The target is an AlpA family phage regulatory protein from Acinetobacter: MSESTKKWLLLKEIASYSAQPEKQHVYKSGLNKGKVKIIKARPAKSGLLPVSEKTIWSWIRAGKFPKPIPLSESIRVWRVEEINEWISKKEEGITHE

The starting binder is a nanobody (VHH), numbered sequentially along its chain: DVQLVESGGGSVQAGGSLRLSCAASGKTFSIRAMGWFRQAPGKEREGVAAGIRNLDSTYYADSVKGRFTVSLDNAENTVYLQMNSLKPEDTALYYCAAGRGIPYSSDMEKYMNYWGQGTQVTVSS

Computed backbone of the complex, before any changes:
Amino acid sequence: MSESTKKWLLLKEIASYSAQPEKQHVYKSGLNKGKVKIIKARPAKSGLLPVSEKTIWSWIRAGKFPKPIPLSESIRVWRVEEINEWISKKEEGITHE
Amino acid sequence: DVQLVESGGGSVQAGGSLRLSCAASGKTFSIRAMGWFRQAPGKEREGVAAGIRNLDSTYYADSVKGRFTVSLDNAENTVYLQMNSLKPEDTALYYCAAGRGIPYSSDMEKYMNYWGQGTQVTVSS
Repeated sequence: MSESTKKWLLLKEIASYSAQPEKQHVYKSGLNKGKVKIIKARPAKSGLLPVSEKTIWSWIRAGKFPKPIPLSESIRVWRVEEINEWISKKEEGITHE
Repeated sequence: DVQLVESGGGSVQAGGSLRLSCAASGKTFSIRAMGWFRQAPGKEREGVAAGIRNLDSTYYADSVKGRFTVSLDNAENTVYLQMNSLKPEDTALYYCAAGRGIPYSSDMEKYMNYWGQGTQVTVSS
């Protein structure tokens, strides 16, 4: 390919998250009572924007960020063009001050 | 506000290799793409290679694909261009560029907001 043109972005590519230490969850009731679930540690990851996935969803609900396009039941994407436009509008607002 | 400084240019014989480096300084937090462009005498500047910060996505011109490798070091705010199997037609002034937007078309230049002074690469036969 002359080049791989990136047209779509996933939430995990847009968002950032901090390092998460390993955690233990002890089930308090039900069939799993007393069992321990190990929630694996994960390293920090920087995405295209310095905000969490939760923040992006909060912005979407508030009408402050573009809604994703559902490609399937489990796959939601944004067009790169659309994210560029959003970024540009934010930088334009900064320069108007 | 963002300064780009290229290094690593020079003269080599055909078949040789060079590695270009470009360090960004200043307000680098807004940079989402970095890449390389080149301009040979009498020709228009063309995109050579670019990468998107924090993603695996890279872009190459057809003429350099398989021979050149672009890489980004986010911790050092530096983009590299490893140039292998150099040909005389690779002779050009190579510019580092950085952009606040994300490249998504073959016209990579329009996404670049900051430019270096350029470093000369000369490949002799």

The site combines the target's N-terminal stretch from Met1 to Lys6, its helical Glu13, its loop from Ser46 to Leu49, and its helical face from Val80 to Glu91. No experiment stands behind what follows: the structures are modelled, and every effect on binding is a computed judgment of the modelled interface.

At the start, CDR1's Arg32 lies against the target's Ile87 and forms a salt bridge with its Glu91. In CDR2, Asn54 meets the target's Ser46 and Gly47, Leu55 its Glu13 and Leu48, and Tyr59 its N-terminal stretch. In CDR3, Arg100 pairs with the target's Glu91, Ile102 rests on its Leu48 and Val80 and makes a backbone hydrogen bond to its Asn84, and Tyr104 covers its Val80 and Glu81. Each mutant is made from, and compared with, the best binder so far, called the incumbent.

Ile52Glu, in CDR2, is predicted to weaken binding. The isoleucine only grazes the target's Lys6 and Leu48, yet with glutamate the binder cannot be placed reliably. A nearby lysine does not guarantee a salt bridge, and a charge may be costly where a hydrocarbon side chain used to sit.

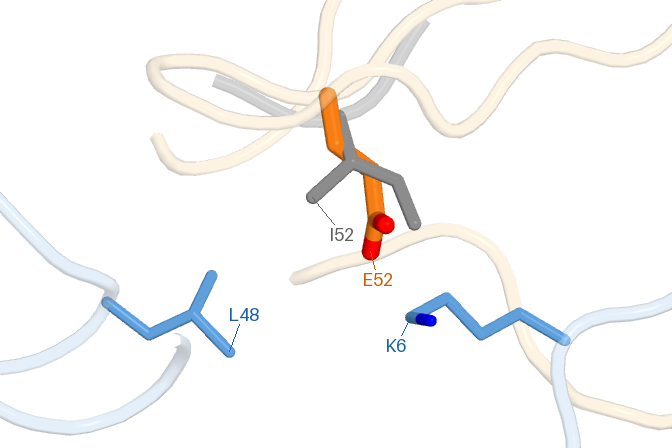
Ile52Glu, overlaid on the earlier pose beside Lys6 and Leu48, with the old side chain gray, the new one orange and target residues blue. Only one of the repeated predictions is pictured each time, with dashes for its possible hydrogen bonds; some don't hold up in repeat predictions, and the text doesn't count them.

With Arg53Met in CDR2 and Tyr104Ser in CDR3, predicted binding is stronger. Methionine, like arginine, just brushes the target's Leu48. Serine keeps the contact with the target's Val80 but gives up its Glu81, while the binder's Tyr59 picks up the target's Met1. A smaller residue at 104 may let CDR3 settle more easily, though this pair alone cannot show which edit matters. Both enter the incumbent.

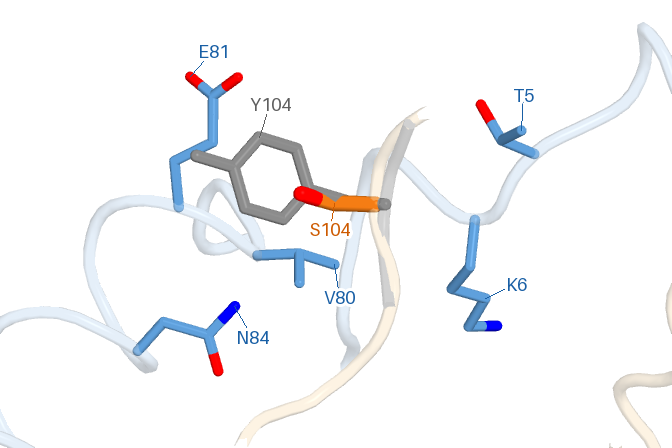
Tyr104Ser with the target's Thr5, Lys6, Val80, Glu81 and Asn84.

Pro103Asp, in CDR3, makes predicted binding much weaker. Proline has only marginal contact with the target's Lys6 and Val80, but the aspartate mutant has no dependable pose. The edit both frees the backbone and adds a charge next to the binder's hydrophobic Ile102, and either could unsettle the loop.

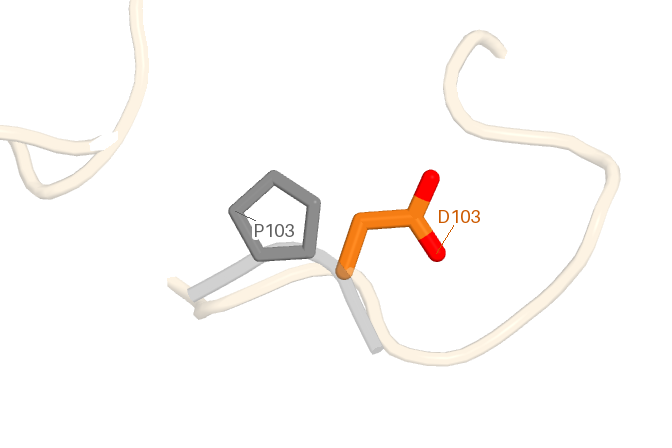
Pro103Asp, with no target residue near enough to draw.

Pro103Leu leaves predicted binding about the same. Leucine skims the target's Lys6, the binder's Ile102 gains the target's Ile83 and Asn84 as packing partners, and its Arg32 hydrogen-bonds to the target's Leu48 backbone. Proline's ring is evidently dispensable, so aspartate's problem is more likely its polarity. The incumbent keeps Pro103.

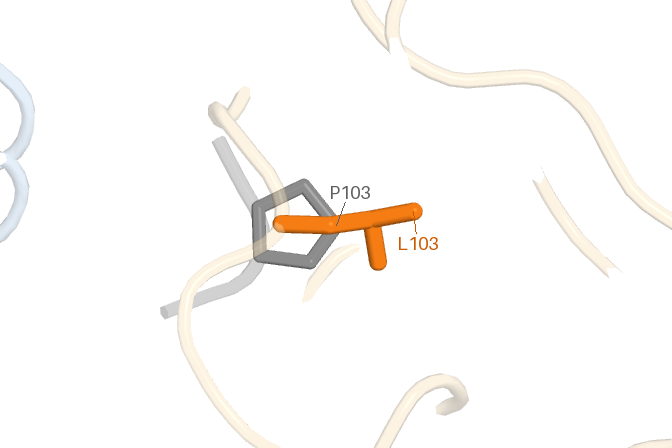
Pro103Leu, with no target residue within drawing range.

Together, Tyr59Leu and Ser105Arg are predicted to weaken binding. Tyrosine lies along the target's Met1, Ser4 and Thr5 and hydrogen-bonds to its Lys6 backbone. Leucine, shorter and without a hydroxyl, loses that bond and hardly reaches Ser4 and Thr5. Position 105 only brushes the target's Thr5 with either side chain. Losing tyrosine is the likelier cause, but contacts shift elsewhere too, and neither edit is isolated.

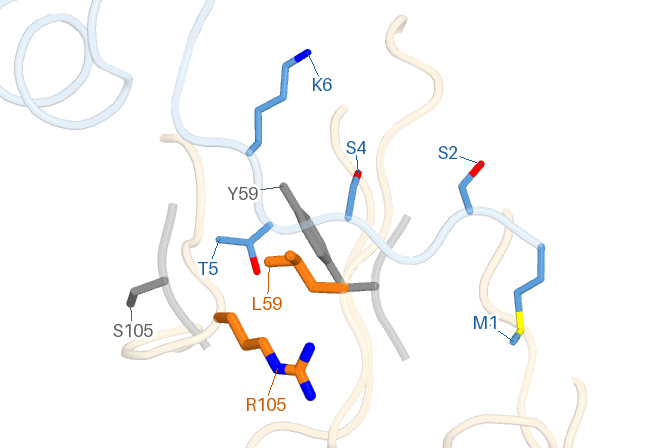
Tyr59Leu and Ser105Arg with the target's Met1, Ser2, Ser4, Thr5 and Lys6.

Predicted binding is far weaker with Asn54Asp and Pro103Asn, and no trustworthy pose emerges. Asn54 rests on the target's Ser46 and hydrogen-bonds to its Gly47 backbone, and aspartate lacks asparagine's side-chain donor. But the mutant also puts a polar residue at 103, which might account for the loss by itself.

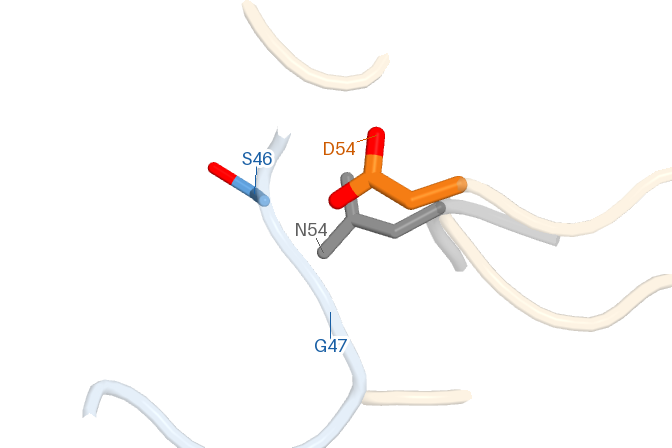
Asn54Asp, overlaid on the earlier pose beside the target's Ser46 and Gly47.

Asn54Thr is predicted to strengthen binding, and it joins the incumbent. Threonine stays against the target's Ser46 without the bond to its Gly47, so that bond is not essential. The binder's Arg32 gains a hydrogen bond to the target's Leu48 backbone, while some packing on the target's Leu48 and Met1 disappears. A compact, branched side chain may suit this loop better. The Arg32 bond is an incomplete explanation, since it also appears in mutants that bring no gain.

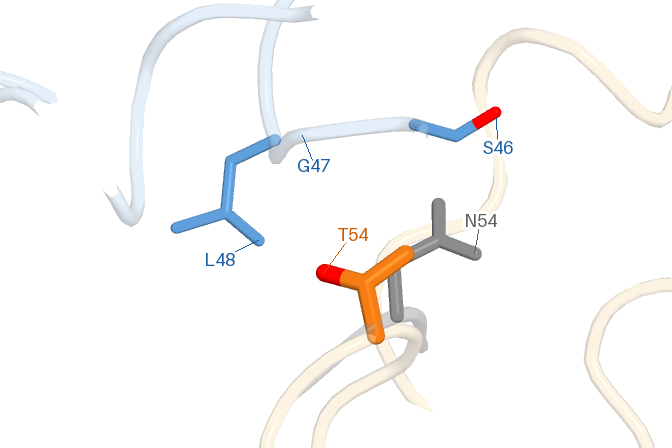
Asn54Thr with the target's Ser46, Gly47 and Leu48.

Combining Ser57Gly with Ser104Ala gives weaker predicted binding. Glycine loses serine's faint contact with the target's Lys6, while alanine touches its Glu81 as well as its Val80. Each edit removes a hydroxyl, and glycine may loosen CDR2, but the contacts do not say which is responsible.

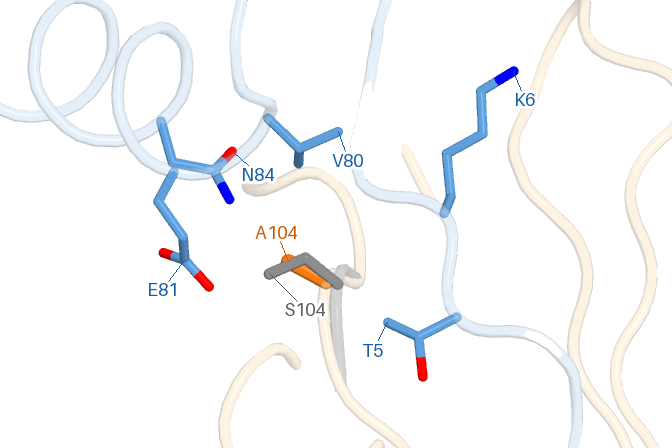
Ser104Ala with the target's Thr5, Lys6, Val80, Glu81 and Asn84.

Arg32His is predicted to weaken binding sharply. Arginine lies across the target's Leu48 and Ile87 and hydrogen-bonds to the Leu48 backbone, whereas histidine retains only Ile87. New contacts from the binder's Thr54 and Tyr60 do not compensate. Arginine's length and terminal donors probably let it span the target's loop and helix as a short ring cannot.

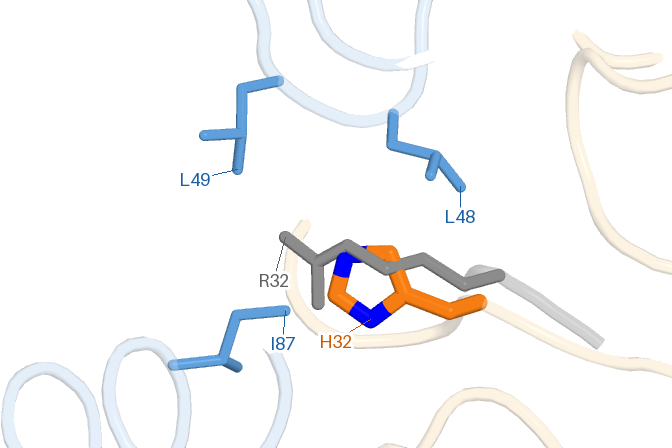
Arg32His with the target's Leu48, Leu49 and Ile87.

For Tyr59Arg with Arg100Lys, predicted binding is weaker. Arg59 still rests on the target's Thr5 but lacks tyrosine's bond to its Lys6 backbone. Lys100 preserves the salt bridge to the target's Glu91 but no longer packs against that residue. Either loss could matter, although the missing Lys6 bond echoes the Tyr59Leu mutant.

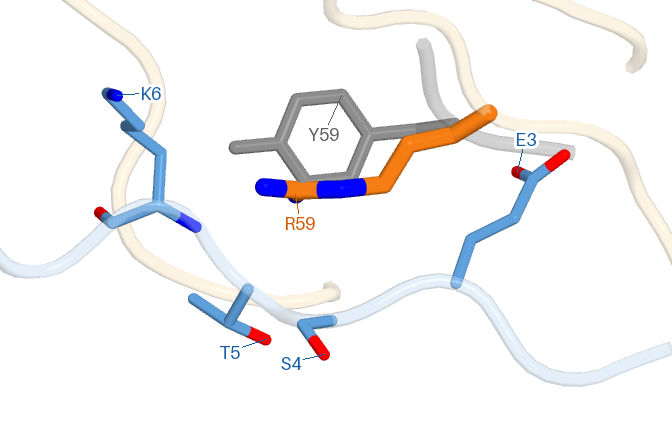
Tyr59Arg with the target's Glu3, Ser4, Thr5 and Lys6.

Ser104Tyr, which restores the starting residue, is predicted to weaken binding. Tyrosine touches the target's Val80 and Glu81, where serine touches only Val80, so more contact need not mean a better interface. This single edit suggests that serine contributed to the earlier paired gain. The tyrosine and alanine mutants both bring position 104 against Glu81, perhaps an unfavorable place for a nonpolar surface.

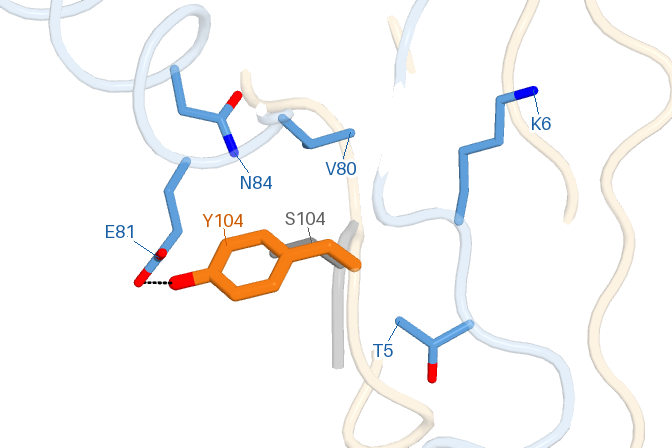
Ser104Tyr with the target's Thr5, Lys6, Val80, Glu81 and Asn84.

Ser57Thr makes no appreciable difference to predicted binding. Both residues sit at the edge of contact with the target's Lys6, and the binder's Tyr59 adds the target's Ser4. There seems to be room for the extra methyl group but little for it to do, and Ser57 stays.

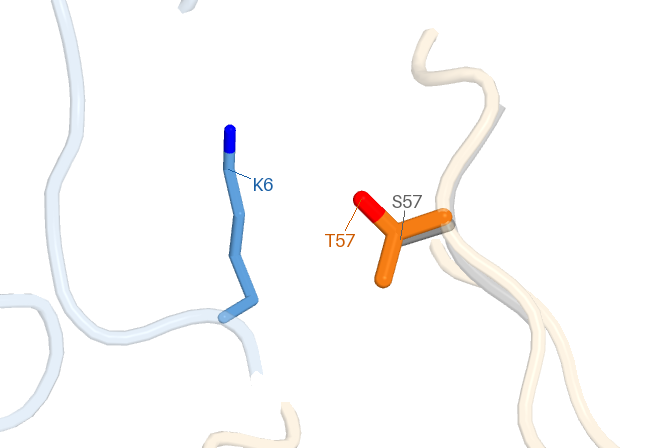
Ser57Thr beside the target's Lys6.

With Pro103Arg, predicted binding is much weaker. Proline scarcely touches the target's Lys6, and the arginine mutant has no reliable pose. Charges of both signs have now fared poorly here while leucine is tolerated, which suggests that the position needs a nonpolar side chain, perhaps to support the shape of CDR3.

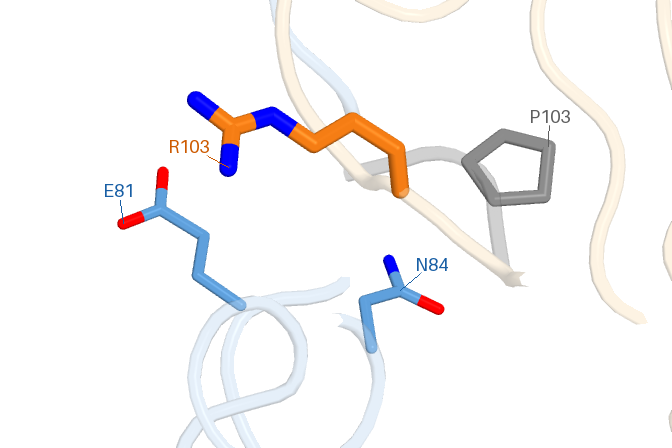
Pro103Arg with the target's Glu81 and Asn84.

Met53Tyr is predicted to weaken binding greatly. Both side chains merely graze the target's Leu48. The binder's Ile52 comes away from the target's Lys6, while its Thr54, Tyr59 and Asp62 gain contacts. These shifts do not explain so large a loss, though a rigid ring might distort CDR2 where a flexible chain fits.

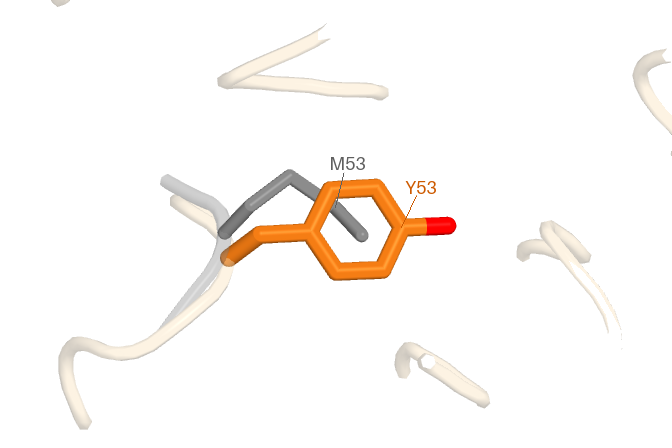
Met53Tyr, with no target residue close enough to show.

Tyr59Gly yields weaker predicted binding. The packing on the target's Thr5 and the bond to its Lys6 backbone both vanish, leaving slight contact with its Met1, Glu3 and Ser4. The binder's Arg100 also stops packing on the target's Glu91. Here the edit at 59 stands alone, supporting the inference that tyrosine's ring and hydroxyl help hold the target's N-terminal stretch.

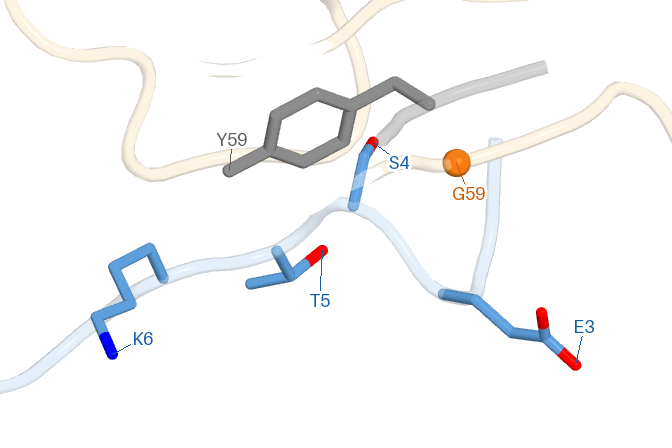
Tyr59Gly with the target's Glu3, Ser4, Thr5 and Lys6.

Gly101Leu, in CDR3, makes predicted binding stronger. Glycine only just meets the target's Asn84, whereas leucine packs against both Asn84 and Ile87, with no contacts lost elsewhere. These target residues lie about a helical turn apart, and leucine probably fills open space over them while covering the hydrophobic Ile87. The edit is carried forward.

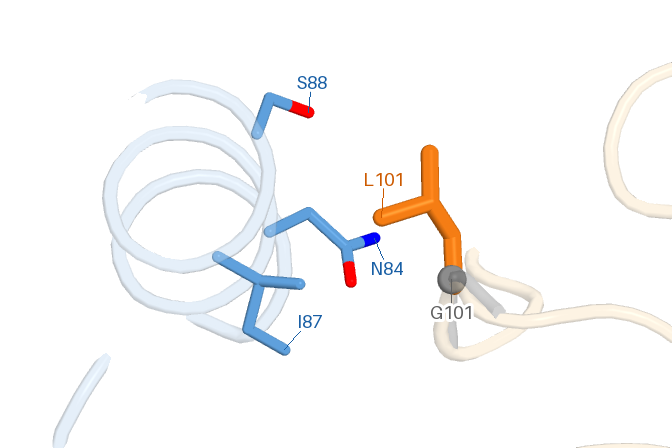
Gly101Leu with the target's Asn84, Ile87 and Ser88.

Predicted binding is essentially unchanged by Met53Arg. The restored arginine trades methionine's glancing contact with the target's Leu48 for a hydrogen bond to its Gly47 backbone, with no net benefit. Either long, flexible side chain seems acceptable, which further points to Tyr104Ser as the source of the earlier paired gain. Met53 remains.

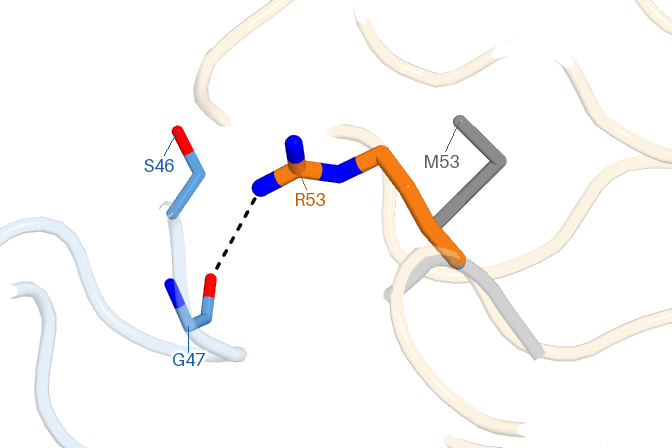
Met53Arg with the target's Ser46 and Gly47.

The best design carries Arg53Met, Asn54Thr, Gly101Leu and Tyr104Ser. Its predicted binding is much stronger than the starting nanobody's, although the modelled interface is only moderately certain.

Its sequence is: DVQLVESGGGSVQAGGSLRLSCAASGKTFSIRAMGWFRQAPGKEREGVAAGIMTLDSTYYADSVKGRFTVSLDNAENTVYLQMNSLKPEDTALYYCAAGRLIPSSSDMEKYMNYWGQGTQVTVSS

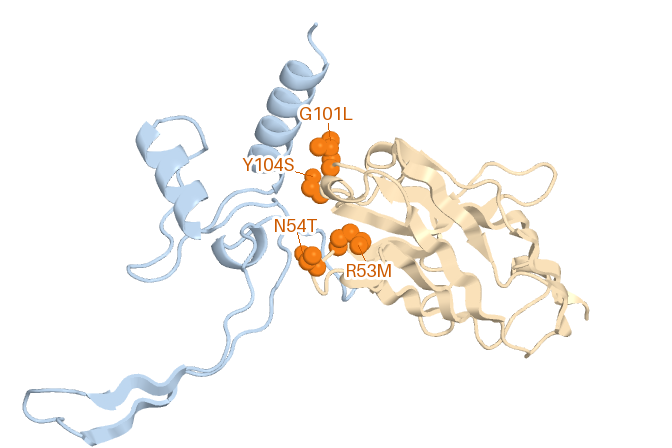
The whole final complex, with the target pale blue, the binder pale orange and the side chains that differ from the start as orange spheres.

Against this target, the predictions favor nonpolar cover for the helical face and the adjoining Leu48. The binder's Leu101 lies on the target's Asn84 and Ile87, and its Ile102 on the target's Leu48 and Val80, with a small serine preferred at binder position 104. Around this core, they favor arginine at 32 to reach the target's Leu48 backbone, threonine at 54 against its Ser46, and tyrosine at 59 along its Thr5 and Lys6. The binder's Arg100 maintains a salt bridge to the target's Glu91, though neither it nor Ile102 is tested alone.

Positions with little direct contact matter too. In the binder, the predictions favor keeping isoleucine at 52, a long flexible chain at 53, serine or threonine at 57, and proline or leucine at 103. They argue against charge, and probably polarity in general, at 103, and against glutamate at 52, tyrosine at 53 or 104, histidine at 32, and giving up the tyrosine at 59.